User: What surface does this antibody Fv cover on its target, an AMP-binding enzyme C-terminal domain-containing protein?

Target: MTSRKKDLLIINGRNHDPQTVEWAAAEVPGLRKGNVVAFTRPGRTTEEVVIVAELRGGHAATVARQVRGHIQTKLSLPVAEVLLLVPGELPKTSSGKVRRSRTRQHYLEGTLHGGVLQAK

Starting Fv: VH: EVQLVESGGGLVQPGGSLRLSCAASGFTISNYAIHWVRQAPGKGLEWVASINPELRIISYADSVKGRFTISADTSKNTAYLQMNSLRAEDTAVYYCARNLKRKGVIAVTNGSLGFDYWGQGTLVTVSS VL: DIQMTQSPSSLSASVGDRVTITCRASQSVYNFLAWYQQKPGKAPKLLIYSASSLQSGVPSRFSGSRSGTDFTLTISSLQPEDFATYYCQQNLRNPLTFGQGTKVEIK

Here is the predicted structure of the unmutated complex.
């Protein structure tokens, strides 16, 4: 299952499939497939990868370090930020699939990790 | 009640060293990023350094890299700023502050939305 | 580094006036912009975060807005206790940077 071309993460001129990054991150104990989102934010010289995931187990600091390390080792991809949420906080469709574009929008609007909570 | 209290400021000669403390109460510092911000007399605010103690993520302003070291002792709920090779331009009131973070967020490695609590500051004077 | 340029550097206004302070980012910071109030001898106090979200306990006469890289803090009806210096801060990326400040004096 591959992402569409417009969804690719382009880091230092290299293409990365966001699903590949999401699945790799989900291999870290404490995360689950389908509860991880990867996208980019503008960086100083290149786009930067942000990973948002629901923490389903384990210690937050350990999981965050393991995500960064695992993605660096497996994909040679620096991760600029890991954001760990309480289960259920990721935007999802009615079928329960995470919404990458919506999550990125909330992140850039400052409503994902701060501010007034929207629709409960 | 959330509180941050800075201490350790004083008068020091150029080239000297000083260690500032930021004691937190009403929250656990390992759950937040802690920042040092300084303000020279009659001047504006300048970010100096940040630490996320749990995630061991540290960053510095270019003006202090190699001279200042930020750290935290989570057992004492306290952050520190070790300042070495002090210069006259380091004279300022030093504030510690914490990141705003919403309830549904467990950890953020590099995010900030603003600093919702600040200490009252401690004065560092570097003069010969 | 992202530069934050505030204007004006200072202003004088009367109680009841509408006051606006602007802050321009040298590149896009999206909504990662905070406003602080600082009274003489005191620590800064957070007023606005995420460009337009009002911090708890801040009077509703304060508001923030964004148009591209231009940000505005508005005080709809200036009160005597609003004598202070105001700072914007981008918090998208390190180094976190503040505007140079705007001093508001009450006539």
């Amino acid at each position: 299952m591959t992402s569409r071309k417009k969804d690719l993460l382009i880091i230092n001129g290299r293409n990365h499939d966001p699903q590949t990054v999401e699945w790799a991150a989900a291999e870290v104990p404490g995360l689950r497939k389908g509860n991880v989102v990867a996208f980019t934010r503008p960086g100083r010289t290149t786009e930067e990868v942000v990973i948002v995931a629901e923490l389903r187990g384990g210690h937050a600091a350990t999981v965050a370090r393991q995500v960064r390390g695992h993605i660096q080792t497996k994909l040679s991809l620096p991760v600029a930020e890991v954001l760990l949420l309480v289960p259920g906080e990721l935007p999802k469709t009615s079928s329960g699939k995470v919404r990458r574009s919506r999550t990125r929008q909330h992140y850039l609007e400052g409503t994902l990790h701060g501010g007034v909570l929207q629709a409960k | 009640e959330v509180q941050l209290v800075e201490s350790g400021g004083g008068l020091v000669q150029p080239g000297g060293s000083l260690r500032l403390s930021c004691a937190a109460s009403g929250f656990t510092i390992s759950n937040y990023a802690i920042h040092w911000v300084r303000q020279a007399p009659g001047k504006g605010l300048e970010w100096v350094a940040s630490i996320n103690p749990e995630l061991r993520i540290i960053s510095y302003a270019d003006s202090v890299k190699g001279r200042f070291t930020i750290s935290a002792d989570t057992s004492k709920n306290t952050a520190y700023l070790q300042m070495n090779s002090l210069r006259a331009e380091d004279t300022a009131v030093y504030y510690c502050a914490r990141n705003l973070k919403r309830k549904g967020v467990i950890a953020v490695t590099n995010g900030s939305l603003g600093f919702d609590y600040w200490g009252q500051g401690t004065l560092v004077t570097v003069s010969s | 580094d992202i530069q934050m340029t505030q204007s004006p550097s200072s202003l004088s206004a009367s109680v009841g006036d509408r006051v606006t302070i602007t802050c321009r980012a040298s590149q896009s910071v999206y909504n990662f912009l905070a406003w602080y109030q600082q009274k003489p001898g005191k620590a800064p106090k957070l007023l606005i975060y995420s460009a337009s979200s009002l911090q708890s306990g801040v009077p509703s006469r304060f508001s923030g807005s964004r148009s591209g890289t231009d940000f505005t803090l508005t005080i709809s009806s200036l009160q005597p206790e609003d004598f202070a210096t105001y700072y914007c801060q981008q918090n998208l990326r390190n180094p976190l940077t503040f505007g140079q400040g705007t001093k508001v004096e009450i006539k």

Advisor: Heavy CDR-H3 runs along the target's E81–L85 strand, pairing backbone to backbone with V82, L84 and the adjoining V86. CDR-H2 meets H59 and A61, while the light chain covers P42–R44 and Y107–G110. Numbering is sequential along each chain; binder residues are marked heavy or light, and unmarked ones belong to the target. All structures and effects here come from a model's scoring of predicted interfaces, with no experiment to confirm them.

User: What does the mutant heavy I106V with light N31D do?

Advisor: Predicted binding is far weaker than at the start. Heavy I106 rests against L55, L85 and V86, and light N31 against E109. Valine offers less hydrophobic surface, and aspartate brings negative charge beside a glutamate. Either could hurt, but the mutant has no reliable pose to inspect.

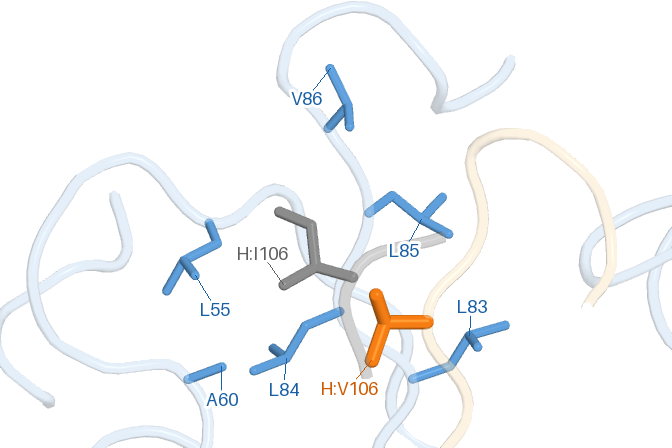
Heavy I106V laid onto the earlier pose near target L55, L85 and V86, with the old side chain gray, the new one orange and target residues blue. Throughout, dashed lines are the polar contacts of just the one model drawn; the discussion ignores those that don't recur across predictions.

User: And heavy I106P with light Y49I?

Advisor: Predicted affinity falls sharply, and the model cannot place the binder with confidence. Heavy I106 forms a backbone hydrogen bond with L84, and proline, lacking an amide hydrogen, is a poor fit for strand pairing. That seems the likelier cause, since light Y49 only grazes G115 and V116.

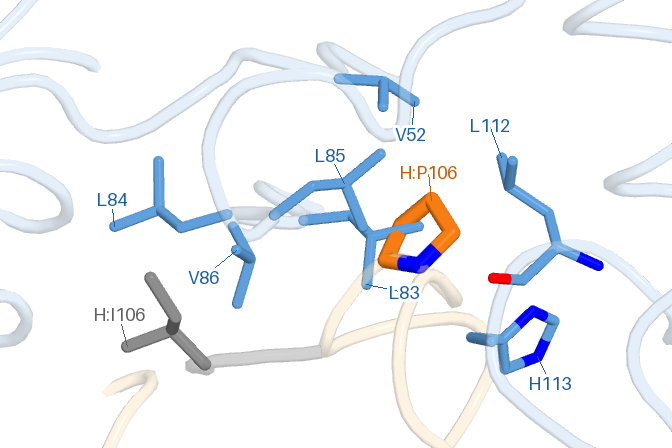
Heavy I106P laid onto the earlier pose near target L84, L85 and V86.

User: What about heavy R102V with light N31Y?

Advisor: This is a much poorer predicted binder, with no dependable pose. Heavy R102 lies against H113 and G114, which a short valine may not reach. Tyrosine at light 31 may be too bulky beside E109.

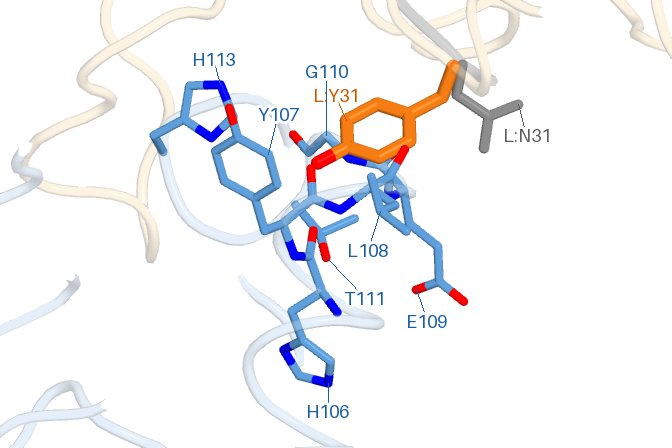
Light N31Y laid onto the earlier pose near target L108, E109 and G110.

User: How does heavy R102N with light F32G fare?

Advisor: It is expected to reduce affinity greatly, so the starting design remains the current lead. Asparagine shortens heavy 102 and removes its charge, while glycine strips away the light-chain ring that sits against Y107 and L108. The pose is again uncertain, so lost packing is only an inference.

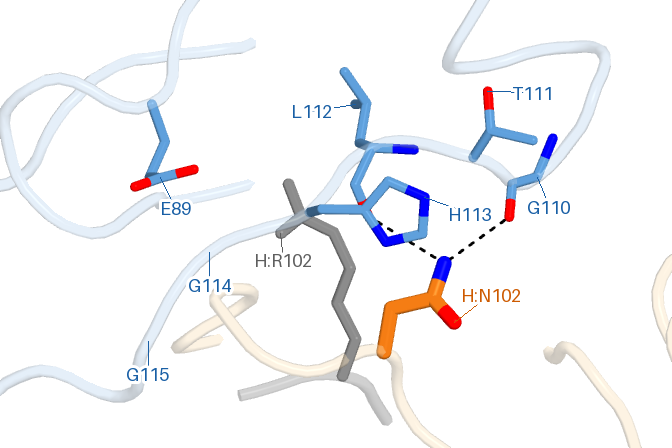
Heavy R102N near target L112, H113 and G114.

User: What happens with heavy G111T/D116E?

Advisor: Predicted affinity rises, and this mutant becomes the current lead. Heavy G111 hardly reaches E81, whereas threonine packs against it and hydrogen-bonds through both side chain and backbone. Heavy N110 also gains a backbone bond to E81. Heavy 116 has no stable target contact either way, so a hydroxyl suited to the carboxylate is the likelier explanation.

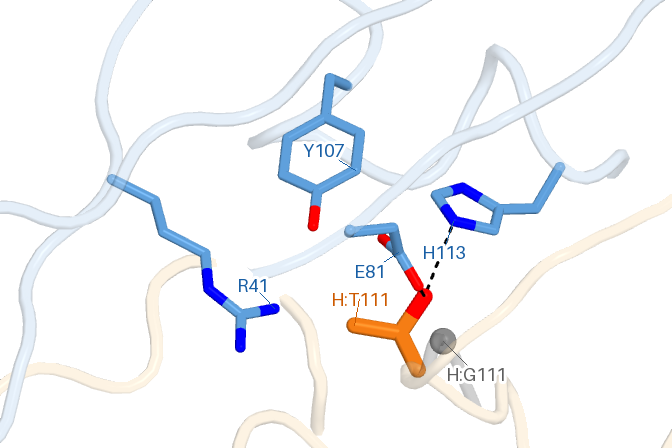
Heavy G111T near target R41 and E81.

User: On that background, what does heavy E54W/L113Y do?

Advisor: It is inferior by the score and is dropped. Tryptophan at heavy 54 keeps the contacts with A61 and R65 but loses H59, and heavy L55 comes away from A61. Tyrosine at heavy 113 gives up packing on target H113 and just brushes L83. The larger rings appear to fit these spots less well.

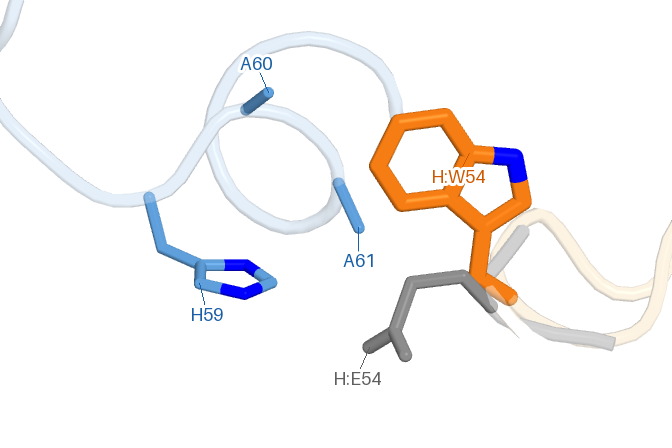
Heavy E54W near target H59, A60 and A61.

User: And heavy G104H/V105Q?

Advisor: Predicted binding is weaker than for the current lead. Histidine reaches E89 and H113 but loses the backbone bond that heavy G104 makes with V86, while glutamine shifts heavy 105 from H113 to L83. Despite new contacts at V116 and A119, heavy I106 and T109 lose packing on L84 and V82, suggesting that the strand pairing loosens.

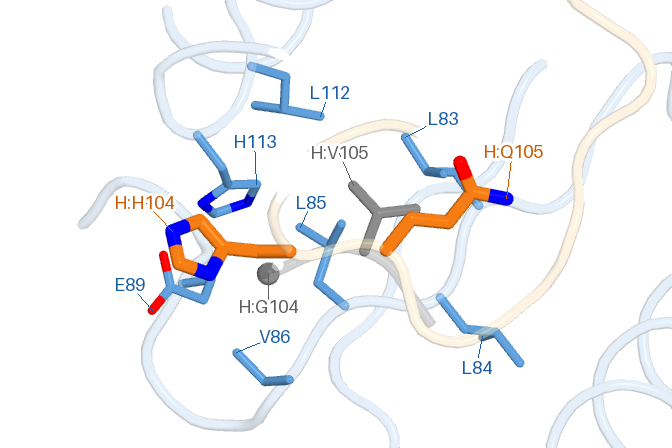
Heavy G104H/V105Q near target L83, V86, E89 and H113.

User: What about light N31Q/L54I?

Advisor: Predicted affinity drops steeply. In the current lead, light N31 hydrogen-bonds to the backbones of L108 and E109. Glutamine still touches both residues but makes neither bond, perhaps because its extra methylene spoils a close fit. Light 54 has no lasting target contact in either form, although an indirect effect is possible.

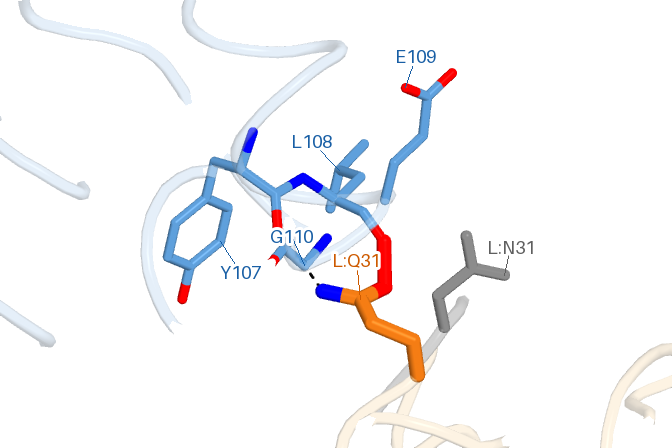
Light N31Q near target L108 and E109.

User: How does heavy T109L with light L92M compare?

Advisor: It is a poorer predicted binder. Leucine at heavy 109 keeps the backbone pairing with V82 and adds contacts with R68 and E81, but cannot replace the threonine hydroxyl's bond to the V82 backbone. Methionine at light 92 only skims R41, where leucine packs. Either loss may outweigh the added contacts.

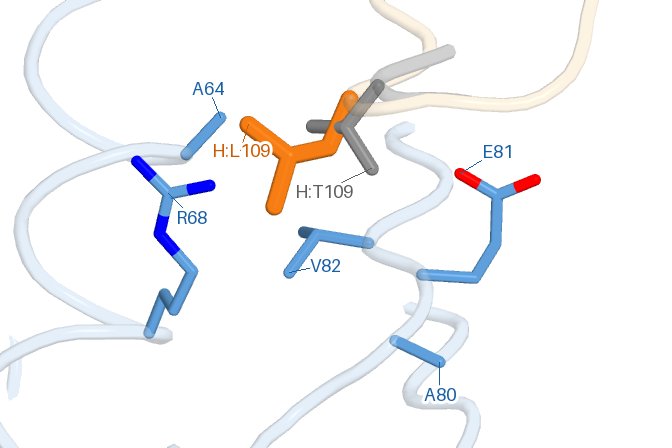
Heavy T109L near target R68, E81 and V82.

User: And heavy G104A with light Y30R?

Advisor: This mutant is far inferior by the score and yields no trustworthy pose. Even a methyl group might disturb the backbone shape that lets heavy G104 bond with V86. Arginine, meanwhile, replaces the ring of light Y30 with a charge against nonpolar P42 and L108.

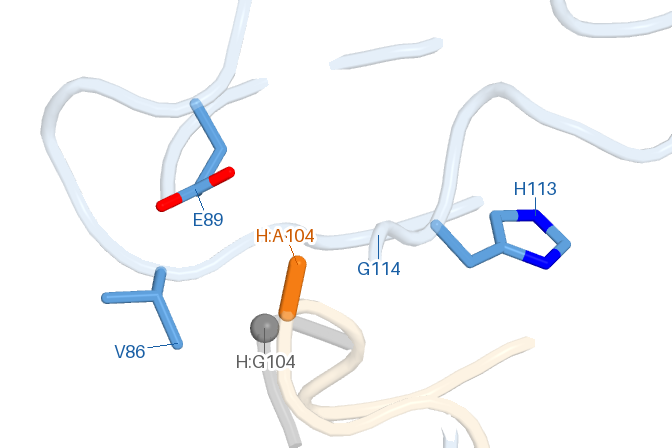
Heavy G104A near target V86, E89 and H113.

User: What does heavy K101R with light L92F give?

Advisor: Predicted binding is stronger, and both edits join the current lead. Light 92 keeps its packing on R41 and adds a backbone hydrogen bond to it; a flat ring may lie well along the arginine. Heavy R56 also gains contact with R65. Heavy 101 makes no consistent target contact, so its share is unclear.

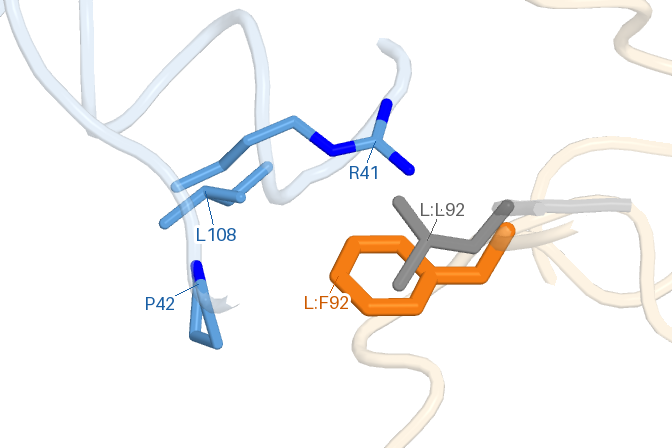
Light L92F near target R41, P42 and L108.

User: What about light F32W/R93Y?

Advisor: The pair is expected to enhance affinity and is carried forward. Tryptophan at light 32 stays against Y107 and, though it gives up packing on L108 and H113, hydrogen-bonds to the backbones of Y107 and L108, which a phenyl ring cannot do. Tyrosine at light 93 loses a bond to the P42 backbone but keeps G43 and removes a positive charge near R41. Light F92 now also reaches P42 and L108.

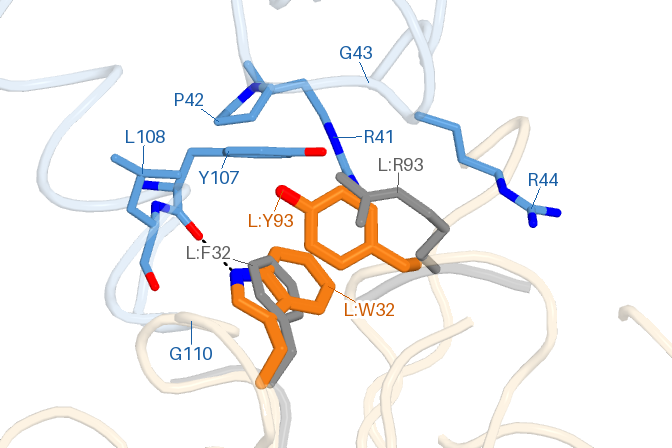
Light F32W/R93Y near target R41, P42, G43, Y107 and L108.

User: And light W32F/F92L, which restores the starting residues at both positions?

Advisor: Predicted affinity falls a long way. Light 32 loses its hydrogen bonds to Y107 and L108, and light 92 loses P42, L108 and its bond to R41. Light Y93 and heavy E54 gain bonds to P42 and H59, evidently without compensating. The larger aromatics seem to matter, though this mutant cannot say which matters more.

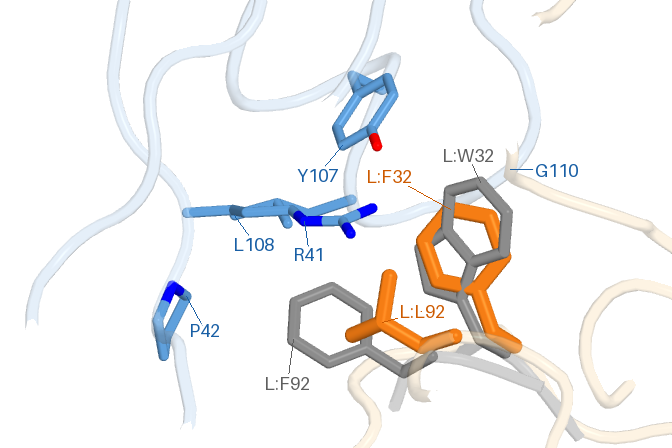
Light W32F/F92L near target R41, P42, Y107 and L108.

User: How does heavy A107I/N110T do?

Advisor: It is a better predicted binder and becomes the current lead. Isoleucine at heavy 107 keeps its pairing with L84 and extends to A60 and A61, apparently filling nonpolar space that alanine leaves open. Threonine at heavy 110 keeps the bond to the A80 backbone and adds packing and a backbone bond at E81. Both are beta-branched, which generally suits a strand.

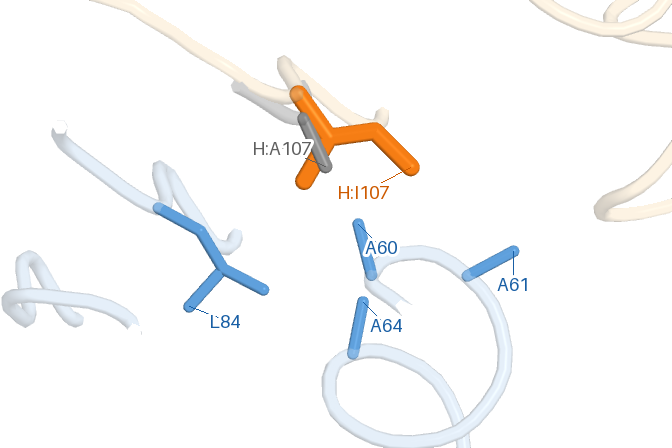
Heavy A107I near target A60, A61 and L84.

User: What about heavy K103Q with light Y49L?

Advisor: Predicted binding weakens, and neither edit is kept. Neither original residue holds a steady target contact in the current lead; the new glutamine merely grazes G114–V116, and the leucine stays clear. Packing is lost elsewhere, including heavy I107 on L84 and heavy T110 on E81, but the local contacts do not explain why.

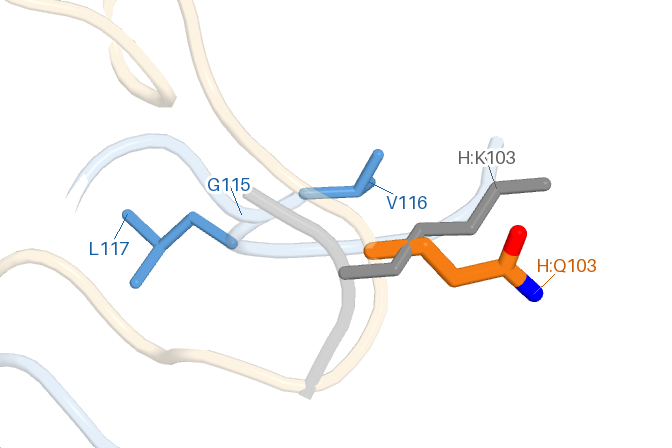
Heavy K103Q near target G115, V116 and L117.

User: Which design comes out best overall?

Advisor: The one carrying heavy K101R/A107I/N110T/G111T/D116E and light F32W/L92F/R93Y. Its predicted binding is far stronger than the starting design's, and its interface is modelled with confidence.

Final Fv: VH: EVQLVESGGGLVQPGGSLRLSCAASGFTISNYAIHWVRQAPGKGLEWVASINPELRIISYADSVKGRFTISADTSKNTAYLQMNSLRAEDTAVYYCARNLRRKGVIIVTTTSLGFEYWGQGTLVTVSS VL: DIQMTQSPSSLSASVGDRVTITCRASQSVYNWLAWYQQKPGKAPKLLIYSASSLQSGVPSRFSGSRSGTDFTLTISSLQPEDFATYYCQQNFYNPLTFGQGTKVEIK

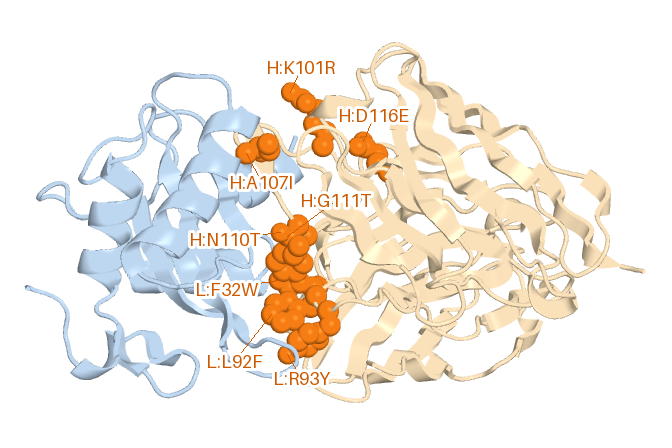
The whole final complex, with the target pale blue, the binder pale orange and side chains that differ from the start as orange spheres.

User: So what does this target want from a binder?

Advisor: Because the edits come in pairs, preferences at single positions are inferences. The predictions favor a CDR-H3 that pairs with the backbone from V82 to V86, using glycine at heavy 104, isoleucines at heavy 106 and 107 for the nonpolar surfaces beside the strand, and threonines at heavy 109–111 to hydrogen-bond with A80–V82. They also favor keeping heavy R102 near L112 and heavy E54 near H59.

On the light chain, they favor aromatics at 30, 92 and 93 over R41–G43 and L108, with asparagine at 31 and tryptophan at 32 bonding to the backbone around Y107 and L108.

They argue against proline or a smaller residue at heavy 106, any side chain at heavy 104, shortening heavy 102, and large rings at heavy 54 and 113. Also best avoided are replacing light N31, shrinking light 32 or 92, putting positive charge near R41 and P42, and trading a hydrogen bond to the target's backbone for extra bulk.